The target is FliW, a flagellar assembly factor from Verrucomicrobiota, and the sequence used may cover just one domain of it.

Target sequence: MTTMAPSERTNTGIGDDQRVELPLGLLGFERIKKYEVVGMPEEAPFLWLQMAEDPKHAFLVVPPAVVLTDYRPDLSEEDVRFLGIENPADAWVLNIVTLRHNGSSTVNLKGPVVFNRRTRVGKQVIPLNAASFPLQHPLGVVA

Starting binder, a helical minibinder of 64 residues: SLRERRLKEYKALYDEYMEAREEAIKNGDFSEETMDRLAMLYRKVAAAYIKYYKVVKAEEAKNQ

A model of the two together, with the target as the first chain:
């Protein structure tokens, strides 16, 4: 378990309180609801979405701008209500990275994890326009 | 080169992680100890990947 002084942490975009809640969990890990979003400055732009009660278990994530600057997932009305999003600035998007042996790692753009910055509640969603995005978008490092 | 060294280090850790994961699945071993070990190995793999990634991006920035 890694503990950092607050002044040494990367700005995650969710403020100094790193705790977030996923009431429906992540796909395949639905029972785990409490997470933290943490990052080290030397690891930017990568962040960890780690289980708050067992932080060694974590998902490597990136903001979508790392791979696609115009990434605009179209949230359903149900997801907007669930998340309590009132304007675009409320939404904070992270995408899960899949590591590959050859270093050609990918980012899941079809299933972003979207947080409300104000409430710190998030959900892994399938956007209405998910067909426009690949499940395995290249992270931009080609061997 | 540093790029090649980082990639080699990453691949070695990735192979170690995948071998351990495959062995756990083969044996049906999902004990807390095994899952903790896999999680820690994954973190090492990811850390090595990030080092590789940053070298590649630094080289790309120089070459523009």
């Amino acid at each position: 378990m890694t503990t950092m002084a607050p002044s040494e942490r990367t700005n995650t975009g969710i403020g100094d309180d790193q705790r977030v809640e996923l009431p429906l969990g992540l796909l395949g890990f639905e029972r785990i609801k409490k997470y933290e979003v943490v990052g080290m400055p030397e690891e930017a732009p990568f962040l960890w979405l780690q289980m708050a009660e067992d932080p060694k278990h974590a998902f490597l994530v990136v903001p979508p701008a790392v791979v696609l600057t115009d990434y605009r997932p179209d949230l359903s009305e149900e997801d907007v209500r669930f998340l309590g999003i009132e304007n675009p600035a409320d939404a904070w998007v992270l995408n899960i990275v899949t590591l590959r042996h050859n270093g050609s790692s990918t980012v899941n753009l079809k299933g972003p994890v979207v947080f409300n910055r104000r409430t710190r509640v998030g959900k892994q969603v399938i956007p209405l326009n998910a067909a426009s995005f690949p499940l395995q978008h290249p992270l931009g490092v080609v061997a | 080169s540093l790029r090649e060294r980082r990639l080699k280090e990453y691949k070695a850790l990735y192979d170690e992680y995948m071998e351990a994961r495959e062995e756990a699945i083969k044996n049906g071993d999902f004990s807390e100890e095994t899952m903790d070990r896999l999680a820690m190995l994954y973190r090492k793999v990811a850390a090595a990947y990030i080092k590789y990634y940053k070298v590649v991006k630094a080289e790309e920035a120089k070459n523009q």

The site on FliW includes the hydrophobic F46, W48 and L99, an acidic patch at E42 and E43, loops around K56 and H101, and the tail from L139 to A143. All structures and outcomes here come from computer prediction, and none from an assay. Each step mutates the binder and is compared with the baseline, the best design so far.

Q: What does Y14R/D36S do to the starting design?

A: The modelled interaction stays about the same, so neither mutation is kept. On the binder's first helix, Y14 lies against target L99, R100 and H101; arginine stays beside H101 and hydrogen bonds to the backbone of H101 and A143. On the second helix, S36 gives up a salt bridge to target K56 and a hydrogen bond to H57, but escapes the like charge of D54. Gains and losses may cancel.

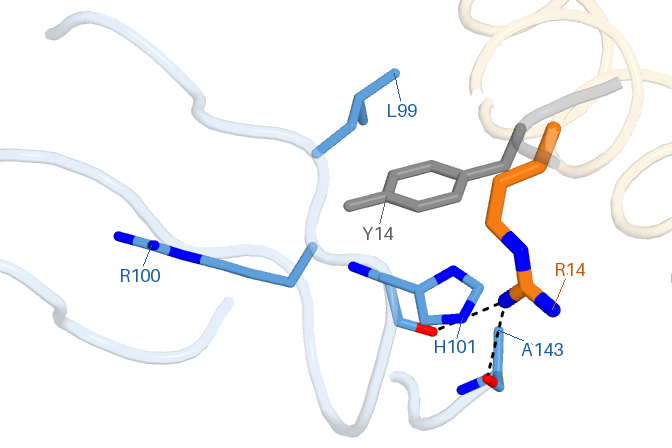
Y14R beside target L99, R100, H101 and A143, with the old side chain gray, the new one orange and target residues blue. The close-ups each come from a single predicted structure, whose polar contacts are dashed; a bond that most other predictions lack is treated as absent in the text.

Q: How does K11N/A47K fare?

A: The modelled interaction gets stronger. Binder K11 rested on target H101, whereas asparagine hydrogen bonds to both the backbone and side chain of N102. On the second helix, A47 had no steady partner, and lysine reaches target E43 to form a salt bridge. Either new pairing could explain the gain, and both mutations enter the baseline.

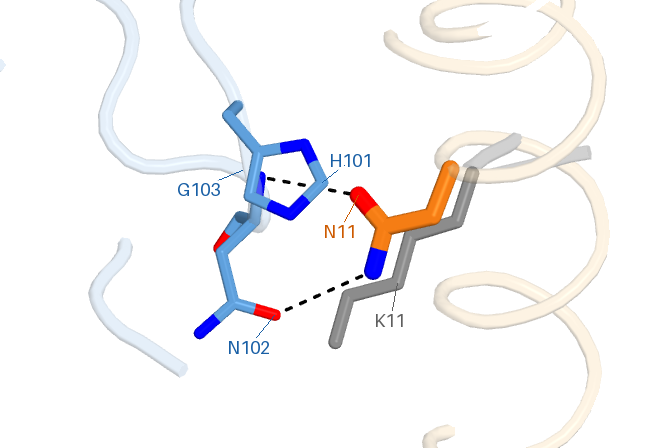
K11N with target H101, N102 and G103.

Q: What happens with Y42K/K47P/E60Q?

A: The calculation disfavors it, and the baseline stands. Binder Y42 touched target L99 and hydrogen bonded to the L60 backbone, while lysine finds no steady contact there. P47 loses the salt bridge to target E43, and proline may also strain the helix. A new bond from Q60 to the target's G140 backbone apparently cannot compensate.

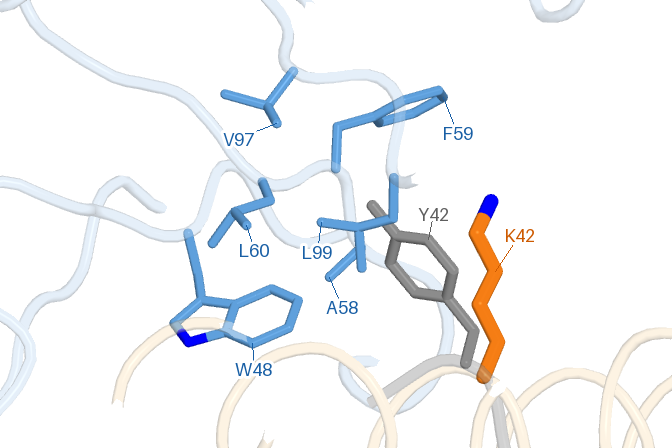
Y42K among target W48, L60 and L99.

Q: And Y14H/V45A/Y52F?

A: The prediction hardly moves, and the mutations are dropped. Binder H14 loses a hydrogen bond to the target's H101 backbone but lies along L99, R100 and H101. The smaller A45 only grazes target L99, while F52 keeps G103 and adds V141. Lost packing in one place may be made up in another.

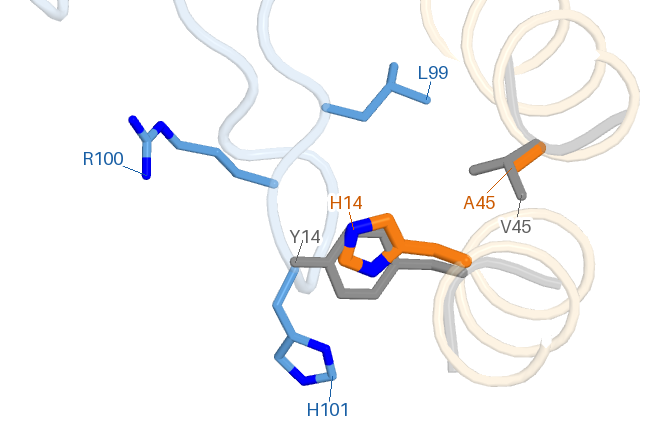
Y14H and V45A near target L99, R100 and H101.

Q: What comes of Y49F/I50K/Y52L?

A: No real change is predicted, so the baseline holds. Binder F49 keeps tyrosine's place among target F46, L99, G103, S105 and L139, and adds V141. K50 forms a salt bridge with target E43 as binder K47 loses its own, which looks like an even exchange. L52 shifts from target G103 to V141.

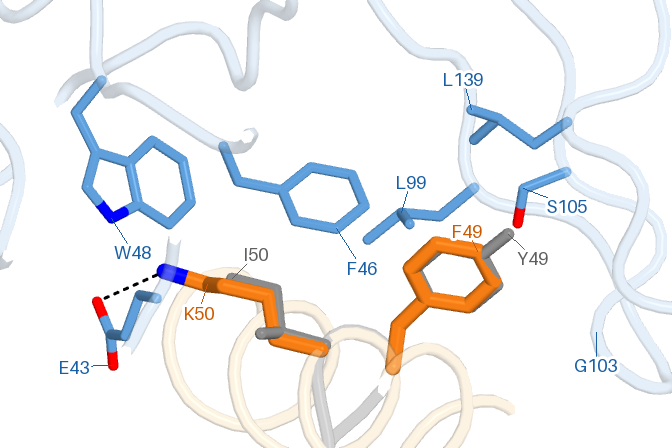
Y49F and I50K with target E43, F46, W48, L99 and L139.

Q: How does I50N/Y53L compare?

A: The modelled interaction gets much weaker, and the pair is discarded. Binder Y53 spanned target P45, F46 and L139, but leucine reaches only L139. N50 still meets target F46 and bonds to the E43 backbone, yet it puts a polar group where a hydrophobic one was. Poorer cover of F46 is a plausible cause, and either mutation could contribute.

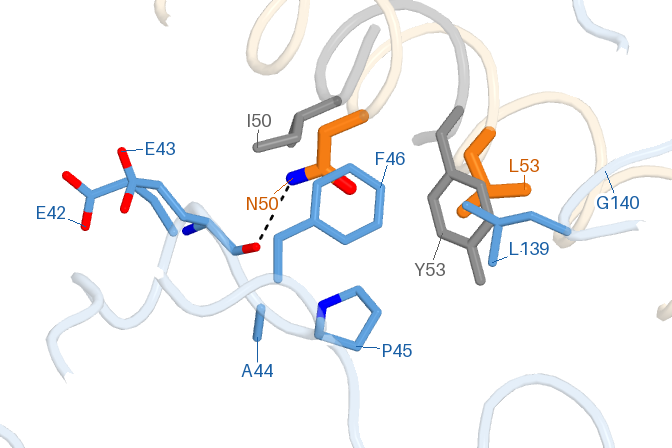
I50N and Y53L with target E43, P45, F46 and L139.

Q: What about Y14W/D15N/Y49F?

A: The calculation is indifferent, and nothing is carried forward. Binder W14 lies over target L99, R100 and H101 without tyrosine's backbone hydrogen bond. Position 15 only brushes target H101, before and after. F49 again keeps its neighbors and adds target V141, suggesting that the hydroxyl is dispensable.

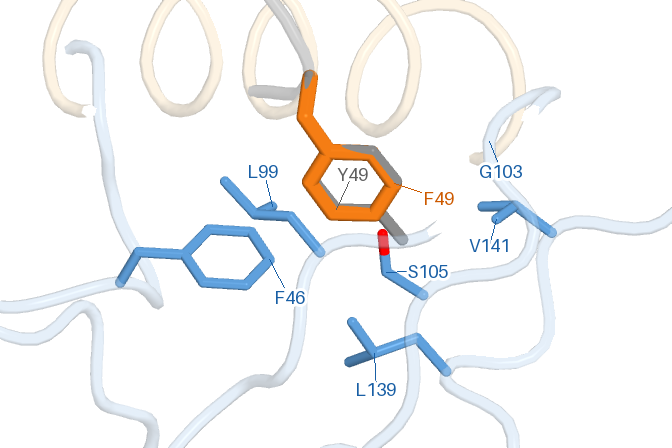
Y49F surrounded by target F46, L99, G103, S105, L139 and V141.

Q: Where does V45I/Y53S/E60N lead?

A: It is expected to hurt, so the baseline remains. Binder I45 meets target L99 as valine did, and position 60 loses only a faint touch on target G140. The larger change is at 53, where serine gives up target P45 and L139 and scarcely reaches F46. The missing ring is the likeliest cause.

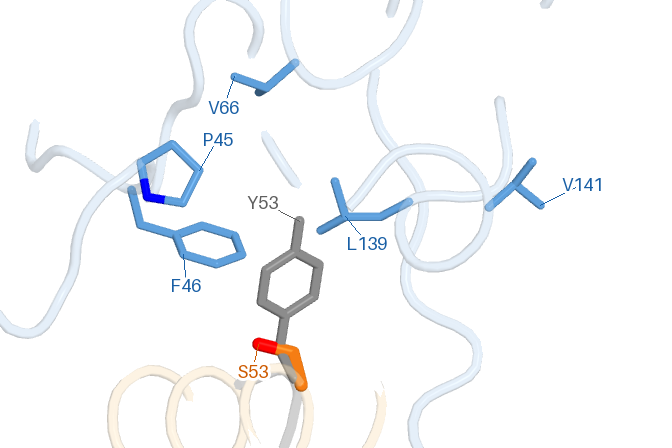
Y53S facing target P45, F46 and L139.

Q: What is the effect of D36S/K54I/V56M?

A: The result is about level with the baseline, which stays. Binder S36 again sheds both the attraction to target K56 and the repulsion from D54. I54 cannot make lysine's hydrogen bonds to the backbone of target E42 and A44, while M56 newly reaches G140 and V141. That added packing may offset the lost bonds.

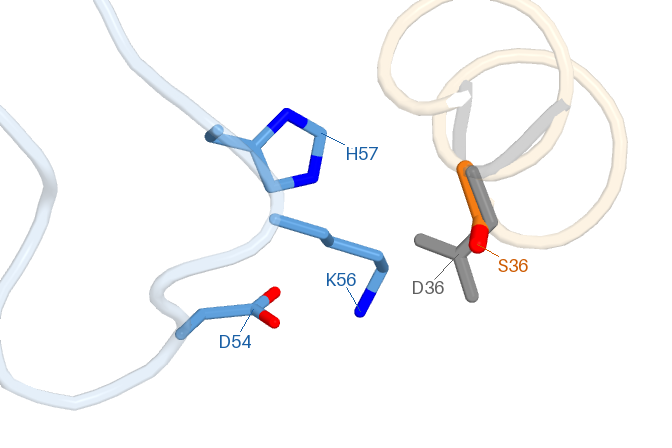
D36S beside target D54, K56 and H57.

Q: How does Y42F/A46G/Y49F turn out?

A: The calculation favors it, and all three mutations join the baseline. Binder F42 trades a hydrogen bond to the target's L60 backbone for contact with W48, while keeping L99. G46 has only slight contact with target W48, which alanine rested against. F49 adds target V141, and binder Y52 gains a bond to that residue's backbone. The helix may sit more snugly on this hydrophobic surface, though no single mutation can be credited.

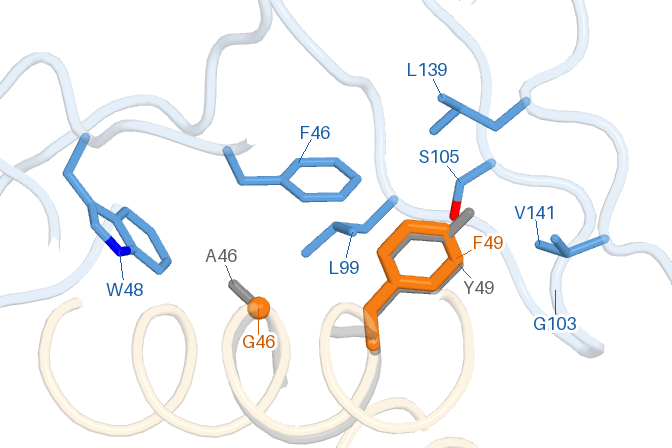
Y49F and A46G with target F46, W48, L99, L139 and V141.

Q: What does F42H/K54R change?

A: Predicted binding is much the same, and neither is adopted. Binder H42 keeps target L99 but loses W48, so a more polar ring seems tolerable. R54 preserves lysine's bonds to the backbone of target E42 and A44 and also leans on E42 and E43.

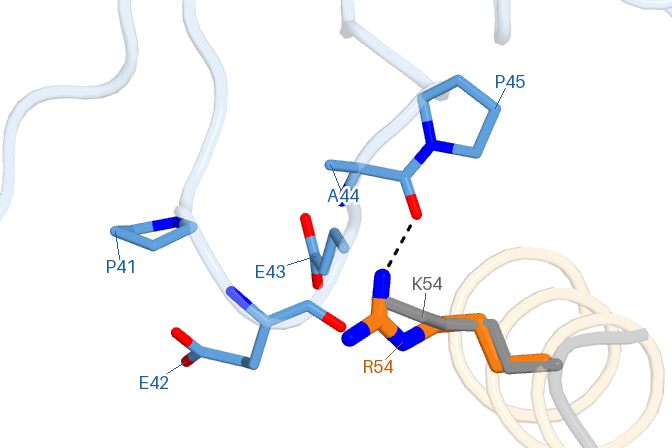
K54R next to target E42, E43 and A44.

Q: And Y14F/M40I/Y52W?

A: This step is computed to be neutral, leaving the baseline in place. Binder F14 adds target L99, and I40 reaches target K56. W52 spreads over target G103, V141 and V142 but loses the bond to the V141 backbone. The contacts do not show why the extra packing brings no gain.

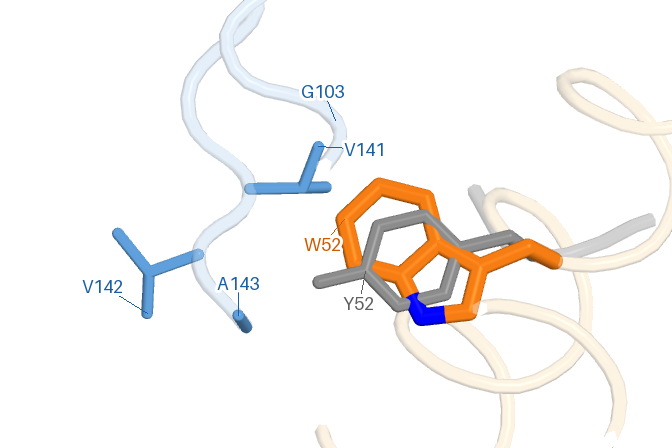
Y52W near target G103, V141 and V142.

Q: What follows from R43H/F49L/Y53S?

A: The calculation strongly disfavors it, and the mutations are dropped. Binder H43 still touches target W48 but loses arginine's hydrogen bonds to Q50 and the P55 backbone. L49 loses target F46, G103 and V141, and S53 keeps only F46. Thinning a polar anchor and the aromatic cluster together probably explains the size of the fall.

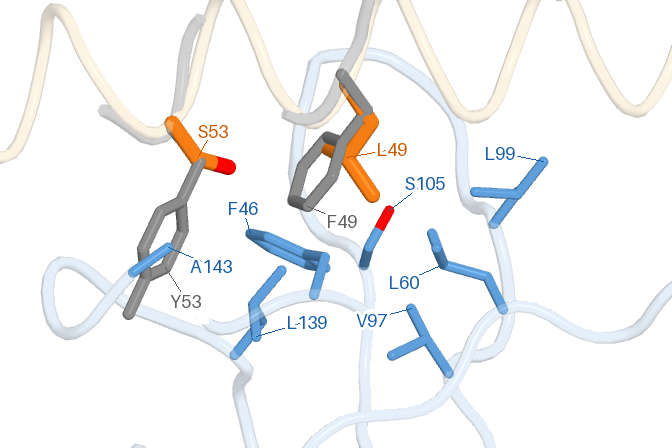
F49L and Y53S with target F46, L99, S105 and L139.

Q: How does R43M/V45Y do?

A: The modelled interaction weakens, so the baseline is retained. Methionine lies on target W48 like arginine's stem, but cannot donate hydrogen bonds to Q50 or P55. Binder Y45 finds no partner beyond target L99. The lost bonds are a likely cause, although tyrosine's bulk may also matter.

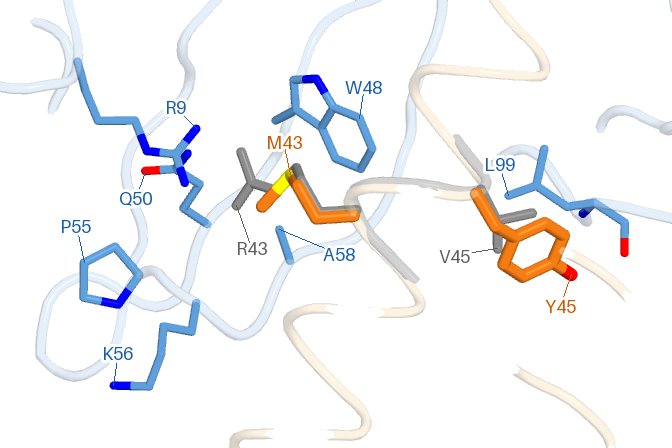
R43M and V45Y with target W48, Q50, P55 and L99.

Q: What happens with F42T/R43M/K57I?

A: It is expected to hurt, and is set aside. Binder T42 leaves target W48 and hardly reaches L99. M43 adds target K56 but again lacks arginine's hydrogen bonds, while I57 loses only fleeting contacts with the target's tail. The changes at 42 and 43 seem the likelier causes.

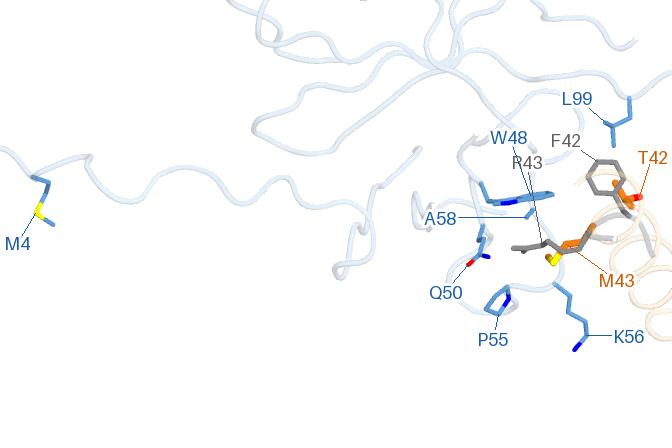
R43M and F42T with target W48, Q50, K56 and L99.

Q: What does Y14V/G46R/I50L do?

A: The modelled interaction becomes far weaker, and the baseline is kept. Before, binder Y14 lay against target R100 and H101, G46 sat near W48, L60 and L99, and I50 met E43 and F46. Now the binder cannot be placed reliably, so there are no new contacts to interpret. A long, charged arginine may not fit glycine's hydrophobic surroundings, but the other mutations could share the blame.

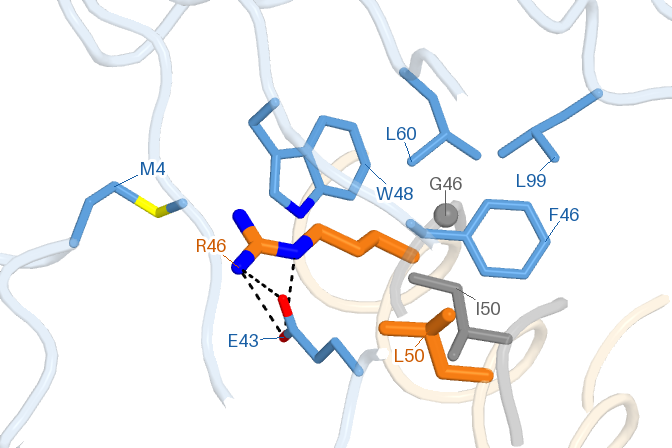
G46R and I50L with target E43, F46, W48, L60 and L99.

The best design comes from the Y42F/A46G/Y49F step and carries K11N/Y42F/A46G/A47K/Y49F in all. It is favored over the start, and its interface is predicted with confidence.

Final sequence: SLRERRLKEYNALYDEYMEAREEAIKNGDFSEETMDRLAMLFRKVGKAFIKYYKVVKAEEAKNQ

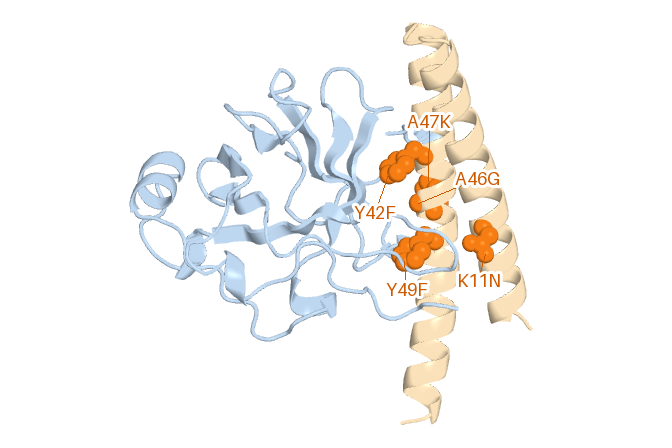
The whole final complex, with the target pale blue, the binder pale orange and side chains that differ from the start as orange spheres.

Q: What does FliW want from a binder?

A: Since every step combines mutations, the lessons for each position are inferences. The predictions favor a second helix rich in rings: phenylalanine at 42 against target W48 and L99, and aromatics at 49 and 53 over target F46, L139 and V141. They favor a tiny residue at 46, and isoleucine serves at 50, where lysine also appears tolerated. Around this core they favor polar anchors: binder R43 to target Q50 and P55, binder K47 to target E43, and binder N11 to target N102. Binder positions 14, 36, 52 and 54 accept several alternatives. The changes to avoid are those seen in disfavored designs: removing the rings at 42, 49 or 53, replacing R43, or putting arginine at 46, proline at 47 or asparagine at 50.